The target is a TIGR03067 domain-containing protein from Streptomyces, possibly a single domain of it.

Target sequence: MSAVGMLAGAAAVAALMSAPAASASPGDDKPVSLLGTWTGERQVISSANGFFEGPVSLQVTEQQDRTFKGLTRYVTSGGVRVEKTVVGAFTPHRSVMAGSNDEGVYTFELVHRDVLEYCYTEHGGDASVTSCGKLVRNHR

Starting antibody Fv, with heavy (H:) and light (L:) chains each numbered sequentially and target residues left unprefixed: VH: EVQLVESGGGLVQPGGSLRLSCAASGFTLSDYYMTWVRQAPGKGLEWVSVIGVSGSTYYADSVKGRFTISRHNSKNTLFLQMNSLRAEDTAVYYCARLRSKGRAYVWGQGTTVTVSS VL: DIQMTQSPSSLSASVGDRVTITCRASQSISTNLNWYQQKPGKAPKLLIFAANKLHTGAPSRFSGSGSGTDFTLTISSLQPEDFATYYCQQYNDYPILTFGQGTKLEIK

Predicted structure:
Amino acid sequence: MSAVGMLAGAAAVAALMSAPAASASPGDDKPVSLLGTWTGERQVISSANGFFEGPVSLQVTEQQDRTFKGLTRYVTSGGVRVEKTVVGAFTPHRSVMAGSNDEGVYTFELVHRDVLEYCYTEHGGDASVTSCGKLVRNHR
Amino acid sequence: EVQLVESGGGLVQPGGSLRLSCAASGFTLSDYYMTWVRQAPGKGLEWVSVIGVSGSTYYADSVKGRFTISRHNSKNTLFLQMNSLRAEDTAVYYCARLRSKGRAYVWGQGTTVTVSS
Amino acid sequence: DIQMTQSPSSLSASVGDRVTITCRASQSISTNLNWYQQKPGKAPKLLIFAANKLHTGAPSRFSGSGSGTDFTLTISSLQPEDFATYYCQQYNDYPILTFGQGTKLEIK
């Protein structure tokens, strides 16, 4: 069964329902390391700028047990580079994570130890934005 | 409530130094790009400097090498160290918080710097 | 080096008039342009972002248009409180910000 139906409604609900990730078992209590830089492409829909795609990265700089902080970097439809602080945490029993910044909320899913999928929603400010992407960590 | 309050302006002689402070309340300063913008008497707004969330710093050519933007995270305060001041640096100096996309969203009231013999 | 040129430098208008202020960039900046209002002795206030989006709390009589190099701020029906100087500001090469020289609007 798809966990997508539990993503409807508030962003917090989306964080509660995910399928298990390949690298993390429900019974395994060890936190996986997210440290490093995760890069990929995002697909975006914005109430201000329409549909577009672009590069995105997440740099996880600190992690303490199931919680972490880092920087997201992306390029807007107008070519402007953006860098924002993000904080996040694993759900207690799954490889699904919630995150936030000052403008919006993330859901993340660790689908492989070096592959993250995410969606981000931003609302209530100057525009509504949803973006999703697949991020790959490079250990070089 | 979100506020920015500048201080440290004053009268200084050419070649002198001054340090401006911008105290932030109601938000964590290090989560945002922060900027200094100045306005000479009777003139328009001029961007001076930016510090990013990662600590990267950027300067207008007119101040590069003389001014240093910095922040003190535990004091939630932004600084502008101004050295080798010139008469053309006379202005009201504003600090501002940037949102993503370069929008100066929250401004302080400004502090006046006068560089004169 | 992106330069922003506003025109006119100043203008006078009557309450109720439609007012248009223009801003030209020295190279394409897409829609990466903001508009600010500044009243004497006060800090600037954001009115329009991303060329045509009204900032929350700004009066609906303000609108913005344009893309590329040519941008326009329009006040549909001028009010007495609109006496101010207006600035465009580009962020196409963010984190570098560049302001236009300003347009002073005087009420007749």

Nothing here has been measured; every structure and outcome is a computed prediction.

## Variant 1

With asparagine in place of H:Tyr32, in CDR-H1, and arginine in place of framework residue L:Phe49, is predicted binding better or not?

Result: Not. It's worse. Two aromatic rings give way to polar side chains, but neither version docks reliably, so contacts cannot explain the decline. The starting design remains the parent sequence.

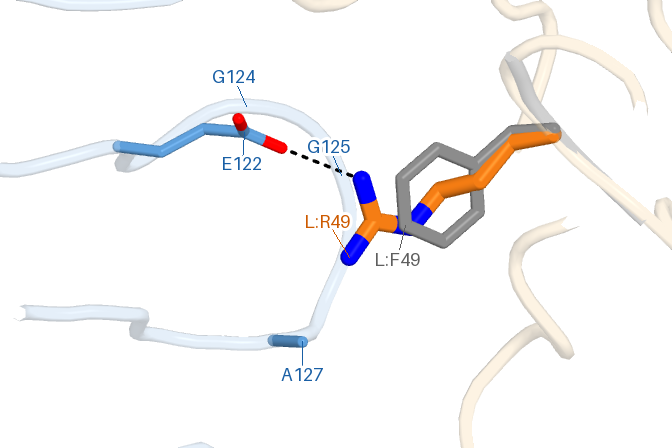
Arginine (orange) in place of L:Phe49 (gray), with target Glu122, Gly124, Gly125 and Ala127 (blue) and the old binder laid onto the new pose. Throughout, dashed lines are the polar contacts of just the one model drawn; the text follows the consensus of the predictions, so the two can differ.

## Variant 2

How does leucine in place of L:Asn92, in CDR-L3, change predicted binding?

Result: It erodes it. Swapping an amide for a hydrophobic group leaves the placement on the target just as uncertain, and the substitution is dropped.

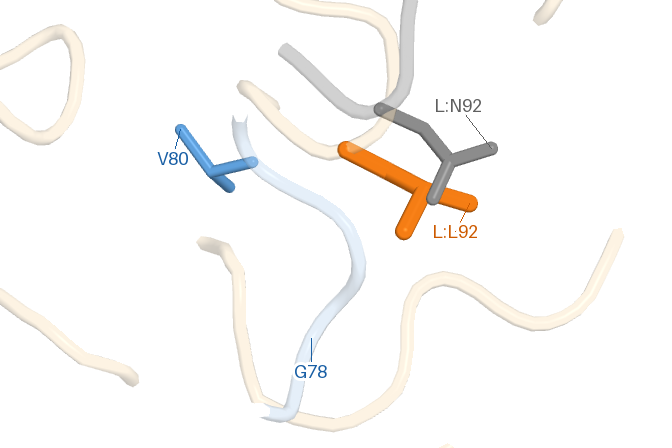
Leucine in place of L:Asn92, with target Gly78 and Val80.

## Variant 3

Does proline in place of L:Asn32, in CDR-L1, give the target a stronger predicted partner than the parent sequence?

Result: No, a weaker one. Proline restricts the backbone and cannot donate hydrogen bonds, though without a trustworthy pose the cause stays open. Asparagine stays.

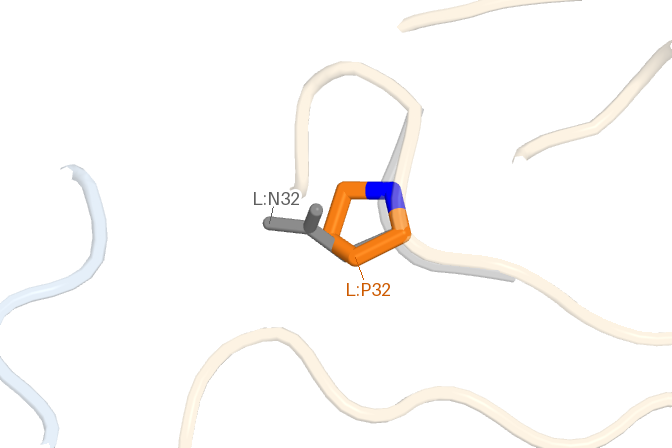
Proline in place of L:Asn32, with the old binder laid onto the new pose and no target residue near enough to draw.

## Variant 4

What would arginine in place of H:Ser100, in CDR-H3, do to target engagement?

Result: Probably weaken it. The long, positive side chain brings no settled binding mode that could account for this, and serine is retained.

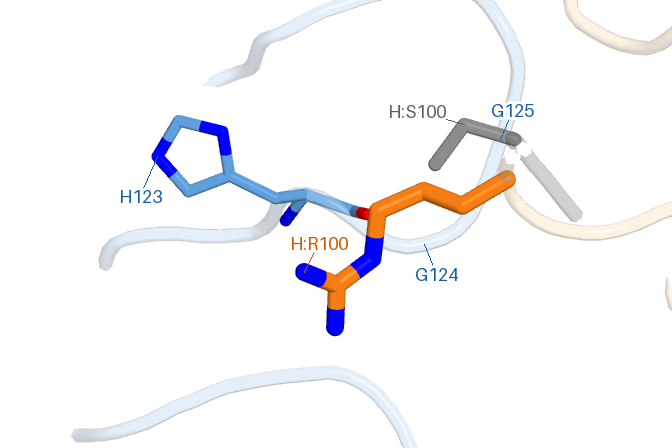
Arginine in place of H:Ser100, with target His123, Gly124 and Gly125 and the old binder laid onto the new pose.

## Variant 5

If you tried asparagine in place of H:Arg99, in CDR-H3, and methionine in place of L:Tyr94, in CDR-L3, what would you anticipate?

Result: A predicted improvement. A credible pose appears, with L:Met94 resting against Val80 on a target strand, a natural pairing of nonpolar side chains. H:Asn99 makes no lasting contact, but removing arginine's bulk and charge could also matter, so neither substitution can take the credit alone. Both enter the parent sequence.

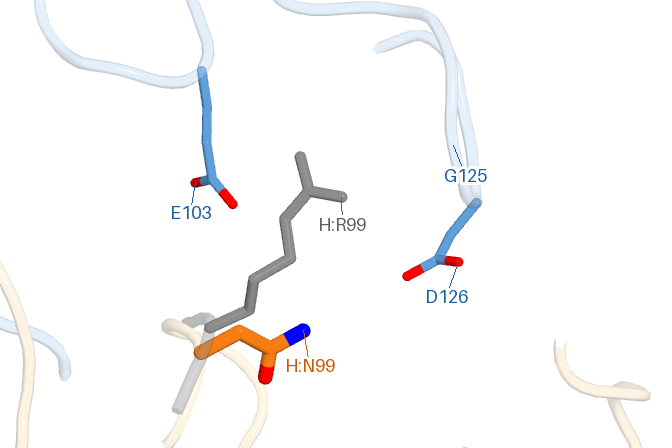
Asparagine in place of H:Arg99, with target Glu103, Gly125 and Asp126.

## Variant 6

Is predicted binding better with proline in place of H:Val53, in CDR-H2, or not?

Result: Better, yes, by a wide margin. Valine lies against target Leu71, Glu83, Lys84 and Thr85, whereas proline keeps only Glu83. H:Arg103 also loses its packing against Asp126. These shrinking contacts do not explain the gain; perhaps proline stiffens the loop in a useful shape. It is carried forward.

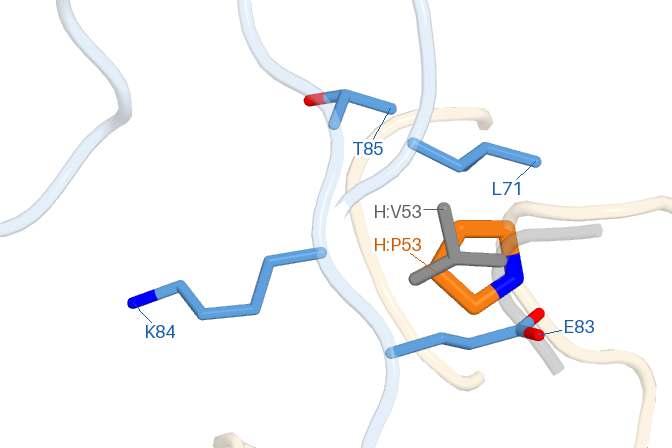
Proline in place of H:Val53, with target Leu71, Glu83, Lys84 and Thr85.

## Variant 7

What does serine in place of H:Asp31, in CDR-H1, do to modelled binding?

Result: It erodes it. Aspartate both hydrogen-bonds to target Thr85 and packs against it, while serine only grazes it. Serine can form hydrogen bonds too, but seems too short to make this one. Aspartate stays.

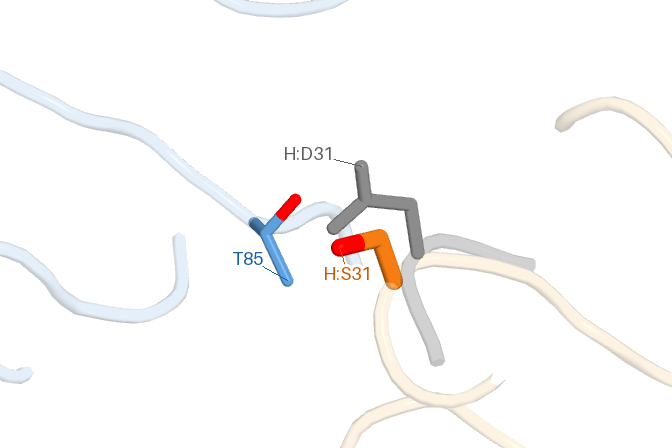
Serine in place of H:Asp31, with target Thr85.

## Variant 8

Would phenylalanine in place of H:Asp31, together with leucine in place of L:Tyr91 in CDR-L3, make a stronger predicted partner?

Result: No, a weaker one. Phenylalanine lies against target Thr85 and Val87 but cannot supply aspartate's hydrogen bond. Leucine only brushes Val80, where the tyrosine ring packs. H:Ser100 gains packing with Lys84 and a hydrogen bond to Glu103, evidently without making up the difference. Either substitution could be responsible, and neither is kept.

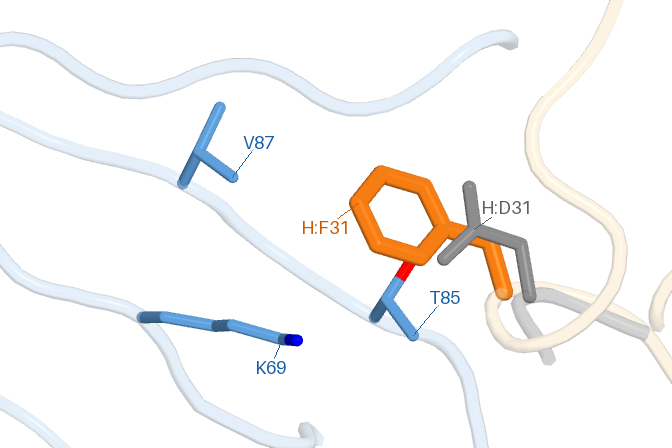
Phenylalanine in place of H:Asp31, with target Lys69, Thr85 and Val87.

## Variant 9

What follows for engagement from glutamate in place of both H:Tyr33 (CDR-H1) and H:Gly52 (CDR-H2), tyrosine in place of H:Lys101 (CDR-H3) and phenylalanine in place of L:Asn92?

Result: Probably far weaker engagement, with no reliable pose left. In the parent sequence, H:Tyr33 packs against target Glu83 and hydrogen-bonds to its backbone, and H:Gly52 just reaches it. H:Lys101 forms a salt bridge with Glu122, while L:Asn92 skims Gly78 and Val80.

Placing two carboxylates beside Glu83 plausibly causes repulsion, and tyrosine cannot replace lysine's charge. The individual effects cannot be separated, and all four are discarded.

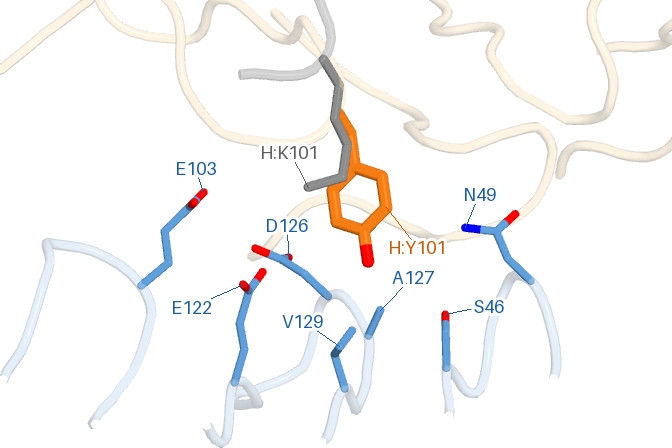
Tyrosine in place of H:Lys101, with target Ser46, Asn49, Glu103, Glu122, Asp126, Ala127 and Val129.

## Variant 10

What outcome would you anticipate from phenylalanine in place of H:Tyr33?

Result: A steep predicted decline. The ring still packs against target Glu83, but the hydrogen bond to its backbone disappears. H:Ser100 again picks up Lys84 and Glu103, without rescuing the variant. Since only a hydroxyl is removed, that group and its bond to the strand appear central. Tyrosine is retained.

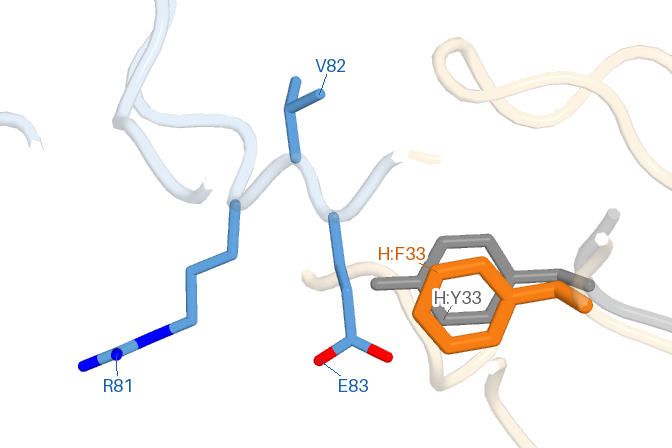
Phenylalanine in place of H:Tyr33, with target Arg81, Val82 and Glu83.

## Variant 11

With glycine in place of H:Asp31, methionine in place of H:Tyr33, glutamine in place of H:Ser100 and proline in place of L:Tyr91, is predicted binding better or not?

Result: Not. It's much worse, and the docking becomes uncertain. In the parent sequence these positions hold target Thr85, Glu83, Val82 and Val80, respectively, so the variant disturbs the grip all along one strand. Losing the H:Tyr33 hydroxyl might suffice, though the others may contribute. None is carried forward.

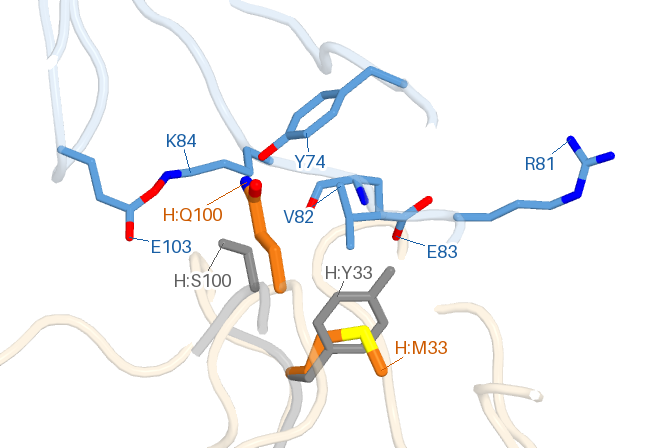
Glutamine in place of H:Ser100 and methionine in place of H:Tyr33, laid onto the earlier pose with target Tyr74, Arg81, Val82, Glu83, Lys84 and Glu103.

## Variant 12

How is predicted binding changed by leucine in place of both H:Gly52 and H:Ala104 (CDR-H3), threonine in place of H:Ser100 and glutamine in place of L:His55 (CDR-L2)?

Result: It gets a large boost. H:Leu52 packs against target Glu83, which glycine hardly reaches. H:Thr100 keeps serine's contact with Val82 and adds a hydrogen bond to Tyr74, while H:Lys101 gains a salt bridge with Glu103. Positions H:104 and L:55 make no consistent contact before or after.

Leucine may fill a gap, and threonine's branch may orient its hydroxyl, but no substitution is isolated here. All four join the parent sequence.

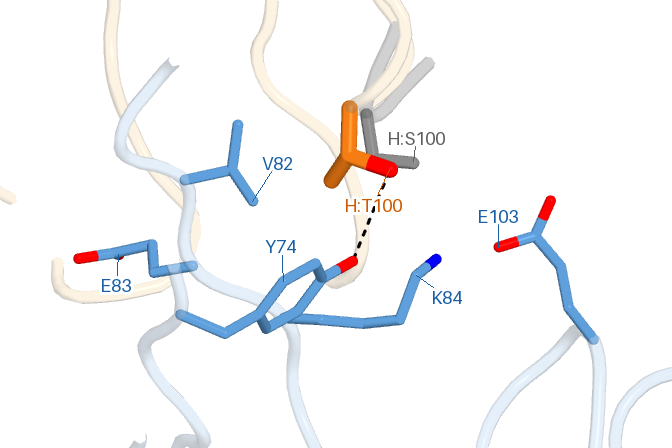
Threonine in place of H:Ser100, with target Tyr74, Val82, Glu83, Lys84 and Glu103.

## Variant 13

Does the target get a stronger predicted partner from asparagine in place of both H:Tyr33 and H:Pro53, histidine in place of H:Leu52 and phenylalanine in place of L:Asn92?

Result: No, a far weaker one, without a dependable pose. The replaced heavy-chain residues all pack around target Glu83, and H:Tyr33 also bonds to its backbone, whereas L:Asn92 only brushes Val80. Dismantling the Glu83 cluster is the likeliest cause, though blame cannot be assigned individually. The parent sequence stands.

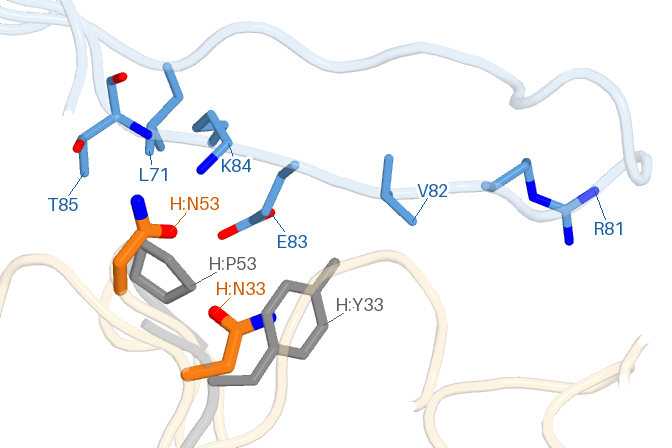
Asparagine in place of both H:Pro53 and H:Tyr33, laid onto the earlier pose with target Leu71, Arg81, Val82, Glu83, Lys84 and Thr85.

## Variant 14

What consequence for engagement would you predict from tyrosine in place of H:Leu52?

Result: Probably much weaker engagement. Tyrosine still packs against target Glu83, but H:Tyr33 stops doing so. H:Thr100 also loses its hydrogen bond to Tyr74, and L:Asn32 its packing against Val80. Such scattered losses suggest that the larger ring shifts the binder's seating. Leucine stays.

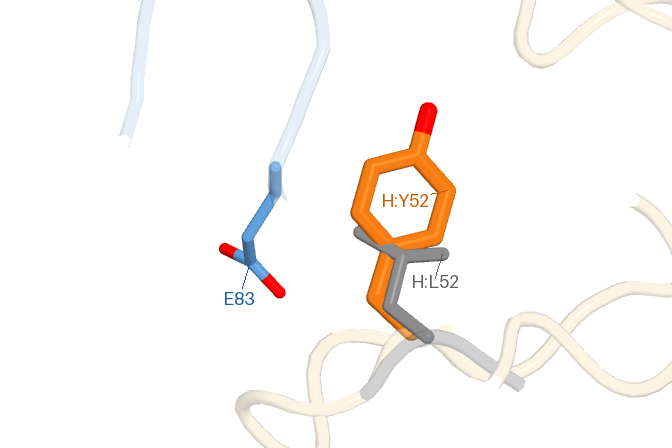
Tyrosine in place of H:Leu52, with target Glu83.

## Variant 15

If you tried glutamine in place of H:Tyr33 and proline in place of L:Asn32, what would you expect?

Result: A large predicted decline. Neither new residue holds on to the target. Gone are tyrosine's backbone bond and packing at Glu83, along with asparagine's bond to the Gly78 backbone and packing at Val80.

H:Asp31 trades its Thr85 hydrogen bond for a salt bridge with Lys69, and H:Thr100 trades its Tyr74 bond for one to Glu103, plus packing against Lys84. The binder seems to slip into a poorer register, and both substitutions are dropped.

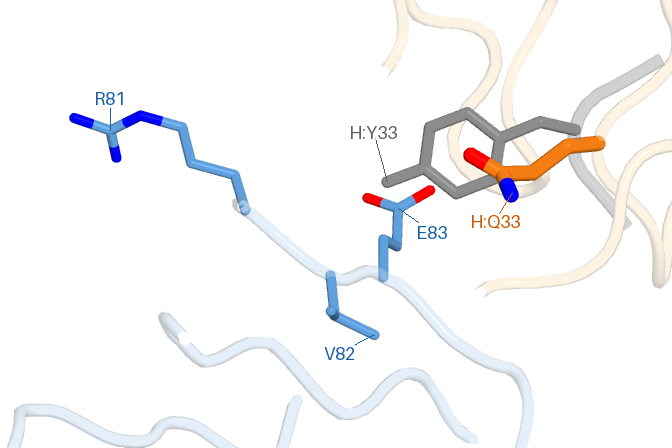
Glutamine in place of H:Tyr33, with target Arg81, Val82 and Glu83.

## What this target wants

Variant 12 is the best design overall, with a confidently modelled interface and far better predicted binding than the start.

Final sequence: VH: EVQLVESGGGLVQPGGSLRLSCAASGFTLSDYYMTWVRQAPGKGLEWVSVILPSGSTYYADSVKGRFTISRHNSKNTLFLQMNSLRAEDTAVYYCARLNTKGRLYVWGQGTTVTVSS VL: DIQMTQSPSSLSASVGDRVTITCRASQSISTNLNWYQQKPGKAPKLLIFAANKLQTGAPSRFSGSGSGTDFTLTISSLQPEDFATYYCQQYNDMPILTFGQGTKLEIK

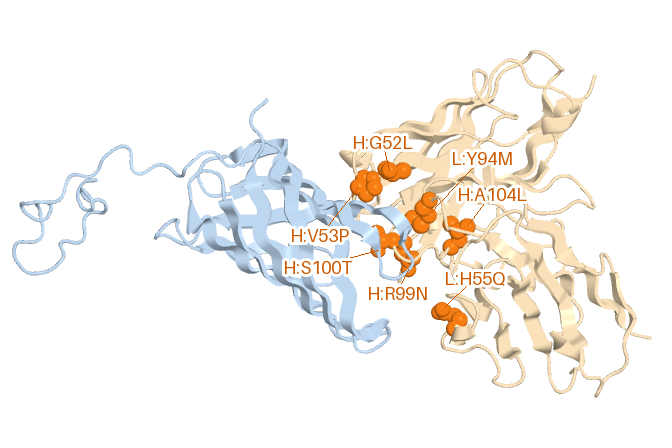
The final complex, with the target pale blue, the binder pale orange and side chains that differ from the start as orange spheres.

The predictions favor a binder that grips the target strand from Val80 to Thr85, centered on Glu83. There they call for tyrosine at H:33 to bond to the backbone, proline at H:53, a medium-sized hydrophobic residue such as H:Leu52, and hydrogen bonds from H:Ser54.

Along the strand, H:Asp31 bonds to Thr85, and the small hydroxyl-bearing H:Thr100 packs against Val82 while bonding to Tyr74. L:Tyr91, L:Met94 and L:Asn32 cover Val80, with the asparagine also bonding to the Gly78 backbone.

The acidic patch nearby suits positive side chains: H:Lys101 pairs with Glu103 and Glu122, and H:Arg103 with Asp126. Aromatic rings add support, H:Tyr32 at Asp102 and L:Phe49 at Asp126.

The predictions most clearly disfavor removing the H:Tyr33 hydroxyl, enlarging H:Leu52 to tyrosine and shortening H:Asp31 to serine. Acidic residues beside Glu83 and proline at L:32 also look unfavorable, on less direct evidence. New contacts elsewhere do not appear to repay the loss of hydrogen bonds to this strand.